The target is a deacylase from Vibrio, possibly a single domain of the enzyme, and the binder is a 121-residue nanobody. The site lies across several strands and their neighboring loops, where hydrophobic side chains sit among charged ones.

Target sequence: MRAVVEVESLLFEGKEVTSIRAITGGFYRPQVELLQWVKEGDLLSVQTDAFGREVRRYLAPREGLVLSLNVEPMRATGALIVRLIH

Starting nanobody: QVQLQESGGGVVGPGGSLRLACAFSGRYSSNLIIAWFRQTPGEERDFVAAINWSSGVTSYGDFVEGRFTITRDNAKNTVNLQMNFLKPEDTADYYCAAIDILSEDDIDFYWGQGTQVTVSS

Structure prediction before any mutation:
Amino acid sequence: MRAVVEVESLLFEGKEVTSIRAITGGFYRPQVELLQWVKEGDLLSVQTDAFGREVRRYLAPREGLVLSLNVEPMRATGALIVRLIH
Amino acid sequence: QVQLQESGGGVVGPGGSLRLACAFSGRYSSNLIIAWFRQTPGEERDFVAAINWSSGVTSYGDFVEGRFTITRDNAKNTVNLQMNFLKPEDTADYYCAAIDILSEDDIDFYWGQGTQVTVSS
């Protein structure tokens, strides 16, 4: 399984934000906490089926600080699951 | 708008201590994060520590290894970084940043000008 990353570049005085969104609807379990600094390749979130079995892993595309995580485990396609600032 | 001013940088021997301060002012939301980053010339900046101003929740970079402590002083609108057991590799420019999370899709960032920390043998 390959992590999928949607990069959304937002420039505030030299800053960049990455928004990682659900590829498909389903259950999303964060593997990181707010304000955690992650490295490239770190596991950010796991999509599971209704029985908790892993179907997809989302990895950090580069290092950054975790600013947002999904509160509700059920996410529709395109809904935010993790936001990083670099 | 948030304005930031760092202070407390200086020169210290290995094993020594320094206390950095980040004073901030202006208009910000109830979800404001104050963070410290450091940078050496020619390298990307490293995350040092962060604190959520309202909740007091903290986070540290891996290299900190329990040596630094970030705290808040609500009365003075100041965030402090106590740095103990300093090593030569801690030599860097230390930057305070304010990260004001207005909504899921609306985040404002502000950077200070930095304060130099030098750990010399």

Every structure and outcome here is computed, and no affinity has been measured. Numbering runs sequentially along each chain, without an antibody scheme. Mutations are always in the nanobody, and each mutant is compared with the current lead, initially the starting design.

The first mutation is Ile107Val, in CDR3, where isoleucine rests against the target's Leu67 and Arg83. The prediction is essentially no change from the current lead. The pose shifts, and the shorter valine keeps Arg83 but loses Leu67. A new salt bridge from the binder's Glu104 to the target's Arg75 may compensate. The lead stays.

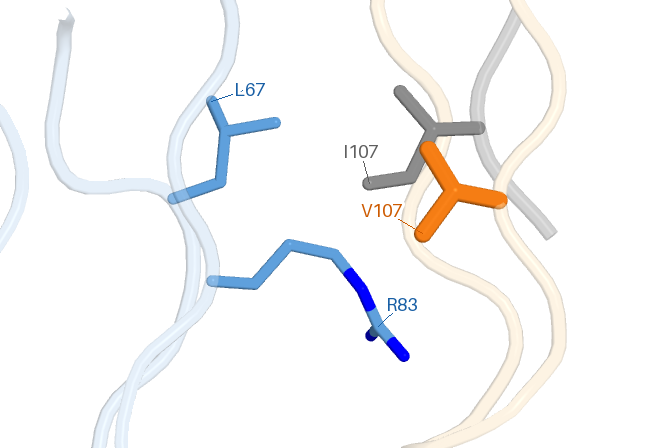
Ile107Val beside the target's Leu67 and Arg83, with the old side chain gray, the new one orange and target residues blue. Dashes in these pictures mark polar contacts in a single prediction; the text follows the consensus of the predictions, so the two can differ.

The next mutant combines Ile33Leu, Ser59Tyr, Ile107Trp and Phe109Val. Ile33 in CDR1 and Ser59 in CDR2 both touch the target's Leu35, and the serine hydrogen-bonds to its backbone. Phe109 in CDR3 covers the target's Phe12, Val17 and Ile85. Predicted binding moves downward, and no reliable pose emerges. The added aromatic rings may crowd the interface, but no single mutation can be blamed.

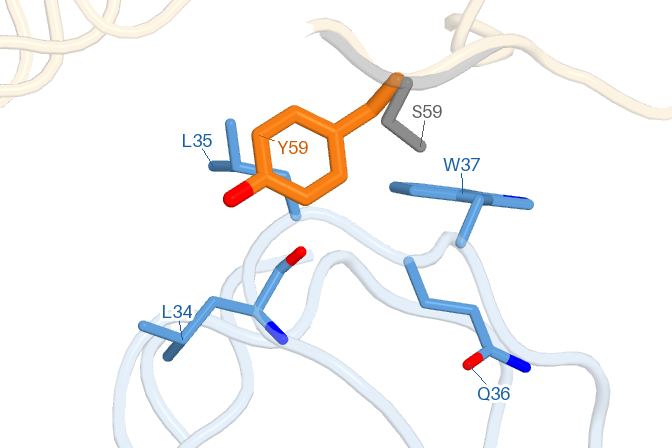
Ser59Tyr near the target's Leu35 and Trp37, with the mutant laid onto the earlier design's pose.

Ile33Leu now comes with Ala50Asp, Glu104Phe and Phe109Gln. Ala50 in CDR2 has no stable contact, while Glu104 in CDR3 lies against the target's Leu80 and hydrogen-bonds through its backbone to Arg83. The set appears detrimental to predicted binding. The mutant cannot be placed confidently, leaving no contacts to explain the result.

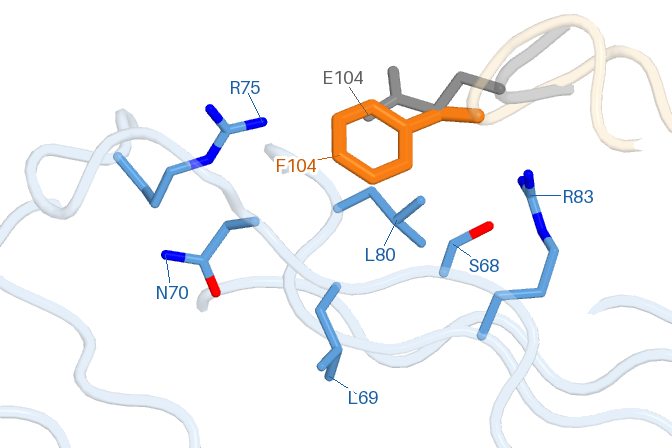
Ile33Leu's companion Glu104Phe near the target's Arg75, Leu80 and Arg83.

Ile33Trp alone changes a side chain that leans on the target's Leu35. The model shows a regression from the current lead, again without a dependable pose. The large indole may not fit where isoleucine does.

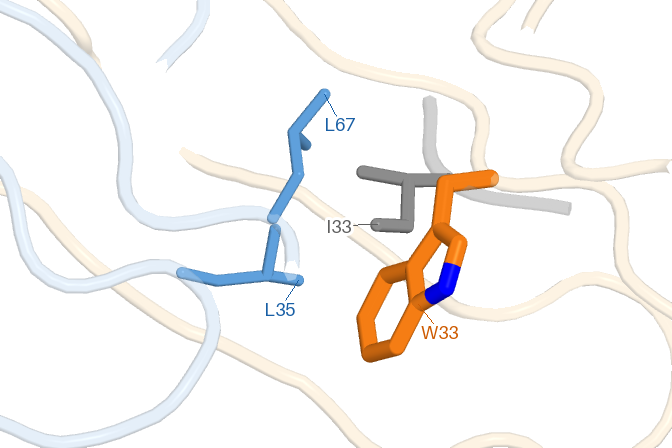
Ile33Trp beside the target's Leu35 and Leu67.

Val57Lys and Ile107Leu come together. Val57 in CDR2 only grazes the target's Leu35, and Ile107 meets its Leu67 and Arg83. Predicted binding moves sharply upward. Lys57 lies along Leu35 and forms a salt bridge with the target's Glu33, while Leu107 reaches Phe12 and keeps Arg83. The binder's framework also engages the target's Lys15. Lysine plausibly suits its spot by offering a hydrocarbon stem and a charged tip, though the mutations share the credit. Both enter the lead.

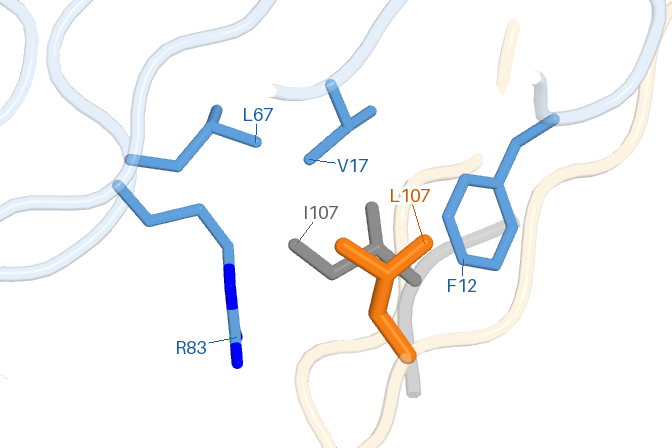
Ile107Leu among the target's Phe12, Val17, Leu67 and Arg83.

Ser59Met replaces the serine that hydrogen-bonds to the backbone of the target's Leu35. It appears strongly detrimental to modelled binding, and no convincing pose is found. Methionine is longer and has no hydroxyl, so it probably fits poorly this close to the target's main chain.

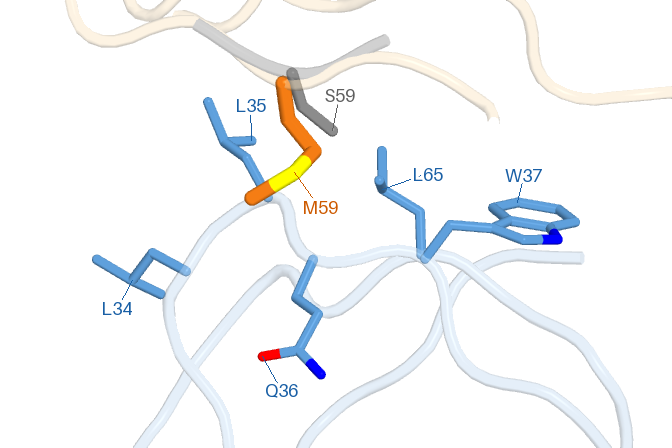
Ser59Met near the target's Leu35, Trp37 and Leu65.

Ile101Gln, Ser103Phe, Glu104Gln and Asp106Tyr rework CDR3. Ile101 touches the target's Leu67, and the other three meet or brush Arg83. Glu104 also contacts Leu80 and pairs with Arg75. The prediction is a step back from the current lead. The pose shifts, positions 103 and 104 lose steady contact, and Gln101 and Tyr106 only skim the target. The loop seems to lose its anchoring, although no one cause is isolated.

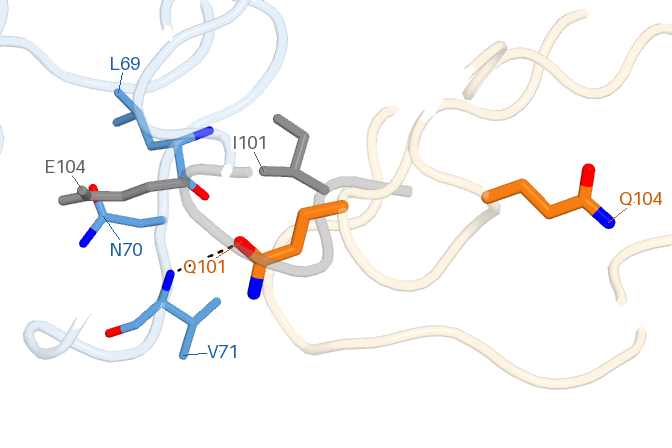
Glu104Gln and Ile101Gln near the target's Leu69, Asn70 and Val71, with the old binder laid onto the new pose.

Glu104Pro singles out the glutamate that contacts the target's Arg75, Leu80 and Arg83. Computed binding heads steeply downward. In a shifted pose, proline keeps the backbone hydrogen bond to Arg83 but loses the salt bridge and the Leu80 contact. This suggests that the glutamate side chain matters, though proline may also distort the loop.

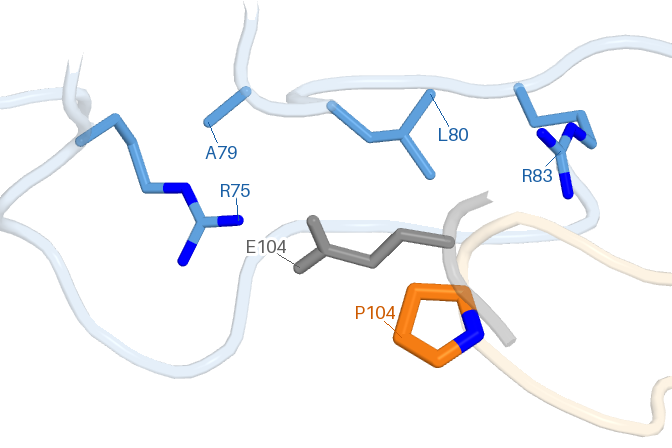
Glu104Pro beside the target's Arg75, Leu80 and Arg83.

Phe109Leu shrinks a side chain that now touches the target's Phe12, Glu13, Lys15 and Ile85. It appears beneficial to predicted binding. Leu109 sits against the target's Glu16 and Ile85, the binder's Ile99 also reaches Ile85, and its Trp111 hydrogen-bonds to Glu16. The Lys57 salt bridge drops out. Leucine may let its neighbors settle closer while retaining hydrophobic bulk, and it joins the lead.

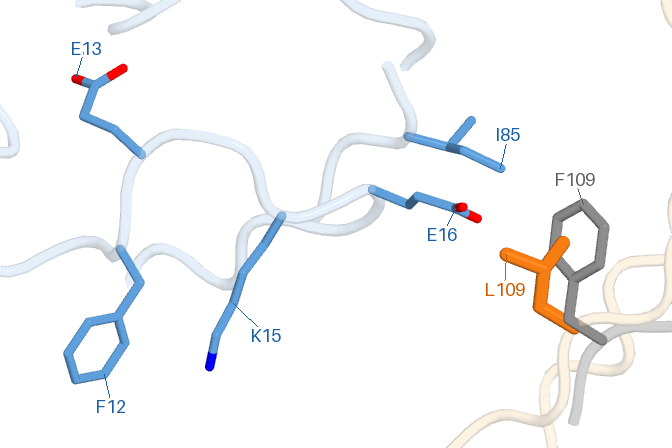
Phe109Leu among the target's Phe12, Glu13, Lys15, Glu16 and Ile85.

Ile101Thr and Leu107Ile alter residues that contact, respectively, the target's Leu67 and its Val17 and Arg83. The model gives a large regression from the current lead. Thr101 makes only glancing contact with Leu67, and Ile107 loses Val17. Thinner hydrophobic packing is a likely cause, and either mutation could be responsible.

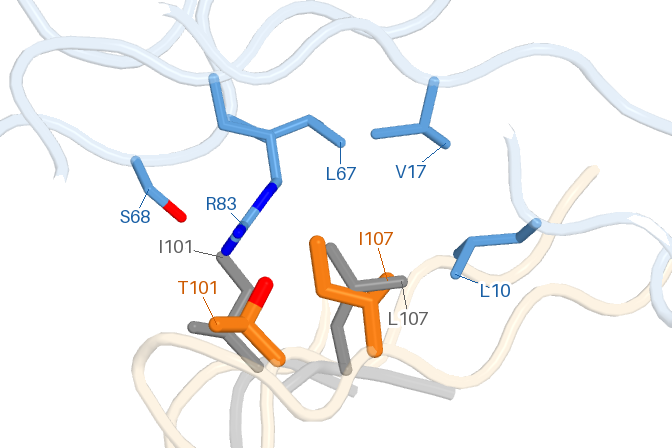
Leu107Ile and Ile101Thr near the target's Val17, Leu67 and Arg83.

Ser59Asn puts an amide in place of the hydroxyl beside the target's Leu35. Predicted binding falls steeply. Asn59 keeps both the hydrogen bond and the packing, so local contacts do not explain the drop. Elsewhere the binder's Asp62 loses its salt bridge to the target's Lys39, and CDR3 loses some packing, perhaps because the larger residue reseats the nanobody.

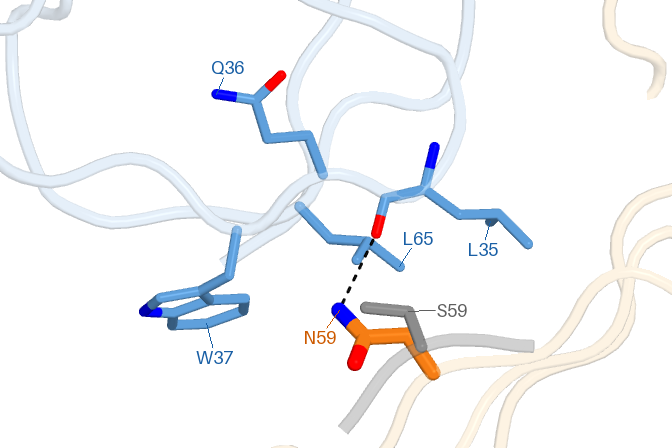
Ser59Asn beside the target's Leu35, Trp37 and Leu65.

Glu104Met removes the charge that pairs with the target's Arg75, from a residue that also hydrogen-bonds to Leu80 and Arg83. The mutation appears detrimental to computed binding. Methionine nestles against the target's Leu69, Asn70, Leu80 and Ile81 but makes none of those polar bonds. Extra packing apparently cannot replace them.

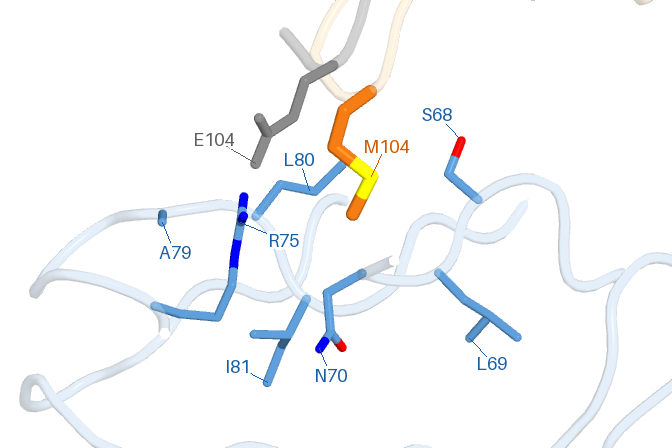
Glu104Met near the target's Leu69, Asn70, Arg75, Leu80 and Ile81.

The next mutant carries Asn52Gly, Ile101Leu, Leu102Pro and Asp106Glu. Ile101 rests on the target's Leu67, Asn52 in CDR2 brushes Leu35, Asp106 brushes Arg83, and Leu102 has no stable partner. The prediction is an improvement on the current lead. Contacts at these positions hardly change, but Lys57 regains the target's Glu33 and the framework regains its Lys15. Glycine and proline might favor better loop shapes, though that is conjecture. All four are carried forward.

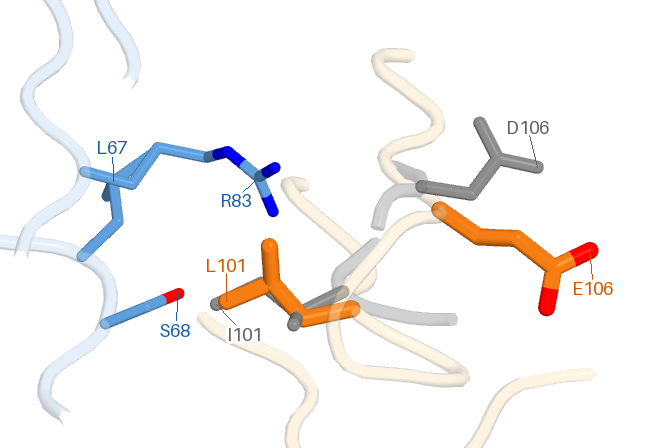
Ile101Leu and Asp106Glu near the target's Leu67, Ser68 and Arg83.

Leu101Ile and Glu104Gly change the residue on the target's Leu67 and the one bonded to its Arg75, Leu80 and Arg83. Modelled binding turns sharply downward. Ile101 still meets Leu67, whereas Gly104 is left with only faint contacts. Given the single mutants at 104, losing glutamate is the likelier cause.

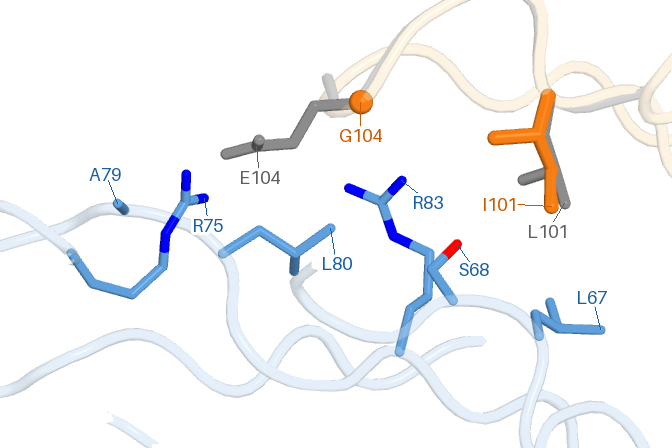
Glu104Gly and Leu101Ile near the target's Leu67, Arg75, Leu80 and Arg83.

Ala50Asn is paired with Ile99Val. Ala50 lightly touches the target's Leu35 and Leu65, and Ile99 in CDR3 lies against Leu67. The pair appears strongly detrimental to predicted binding and yields no trustworthy pose. A polar group among leucines could be costly, as could a shorter side chain at 99.

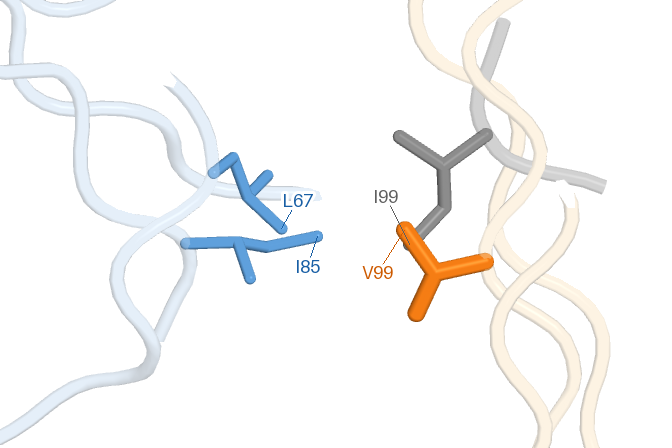
Ile99Val near the target's Leu67 and Ile85.

Ile33Asn and Ala50Val both change residues facing the target's Leu35. The computed result is a large regression from the current lead. Val50 packs more fully against the target's Leu35 and Leu65, but Asn33 nearly loses touch with Leu35, and the framework leaves Lys15. Lost hydrophobic cover at 33 or crowding at 50 could account for this.

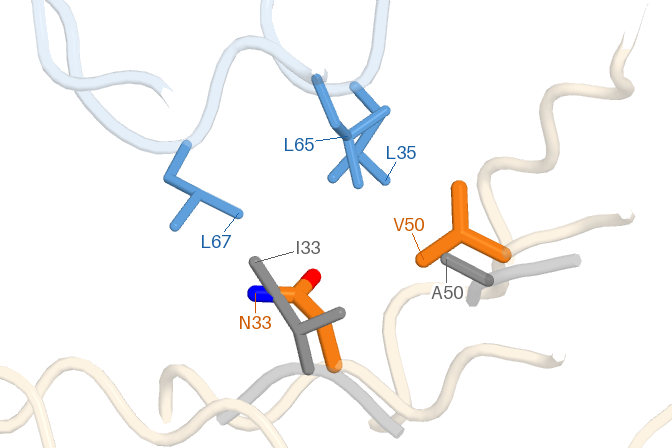
Ala50Val and Ile33Asn near the target's Leu35, Leu65 and Leu67.

Ser59Asn returns on the newer lead, where serine still bonds to the target's Leu35. The direction of predicted binding is downward. Asparagine again keeps the local contacts, but the pose shifts, the Lys15 contacts go, and the binder's Glu44 approaches the target's like-charged Glu63. A hydrogen bond alone seems insufficient at 59.

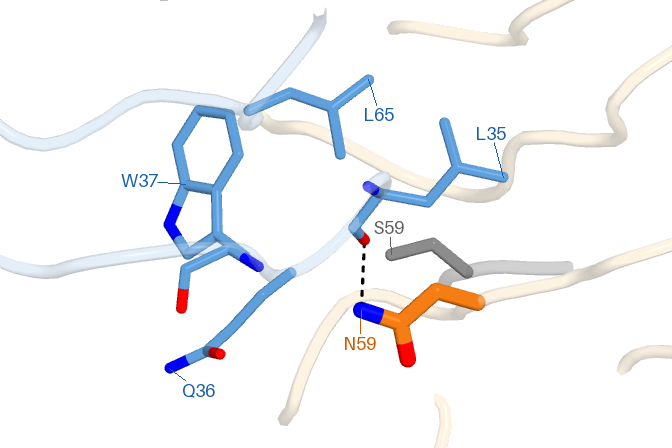
Ser59Asn near the target's Leu35, Gln36 and Trp37.

Ser59Thr, Ile99Leu, Leu107Ile and Leu109Met are conservative swaps. Ser59 meets the target's Leu35, Ile99 its Leu67, and both leucines its Phe12 region. Together they appear strongly detrimental to modelled binding. Thr59 keeps the hydrogen bond and adds the target's Trp37 and Leu65, Leu99 moves to Ile85, and Ile107 and Met109 stay on Phe12. The binder's Asp62 nears the target's Glu63, and Glu104 and Trp111 each lose a hydrogen bond. Small shape changes may add up to a poorer fit.

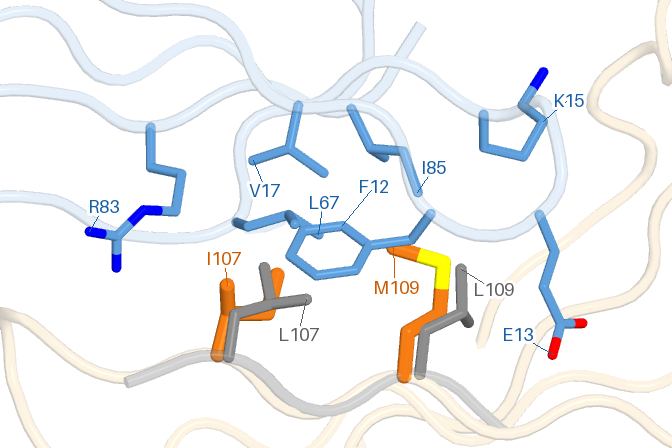
Leu109Met and Leu107Ile among the target's Phe12, Glu13, Lys15, Val17 and Ile85.

The best design overall carries Asn52Gly, Val57Lys, Ile101Leu, Leu102Pro, Asp106Glu, Ile107Leu and Phe109Leu. It is predicted to bind far better than the start, with a confidently modelled interface.

Final nanobody: QVQLQESGGGVVGPGGSLRLACAFSGRYSSNLIIAWFRQTPGEERDFVAAIGWSSGKTSYGDFVEGRFTITRDNAKNTVNLQMNFLKPEDTADYYCAAIDLPSEDELDLYWGQGTQVTVSS

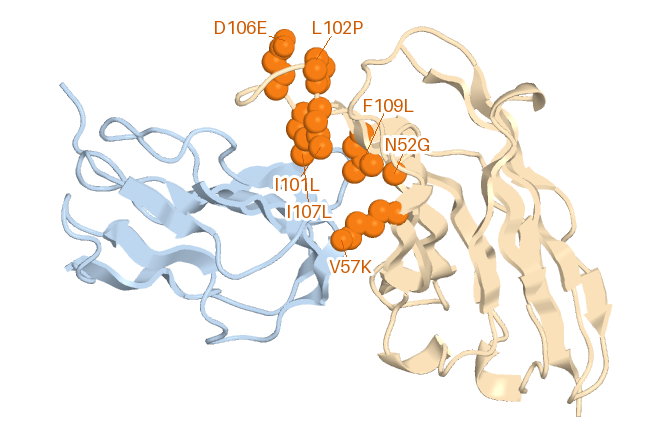
The final complex, with the target pale blue, the binder pale orange and side chains that differ from the start as orange spheres.

The predictions favor medium-sized aliphatic side chains on this target's hydrophobic patches: Ile33 on its Leu35, Ile99 and Leu101 on its Leu67, and Leu107 and Leu109 around its Phe12. Of these, only Leu109 shows a gain on its own. The binder's Phe47 covers the target's Trp37 and Leu65.

The clearest preferences are a small serine at 59, against the backbone of the target's Leu35, and glutamate at 104, facing its Arg75 and Leu80. The favored design also pairs the binder's Lys57, Asp62 and Asp105 with the target's Glu33, Lys39 and Arg21, respectively.

The predictions argue against enlarging 59, removing the carboxylate at 104 and placing tryptophan at 33. Less certainly, since these changes come only in combinations, they disfavor polar residues at 33, 50, 101 and 109.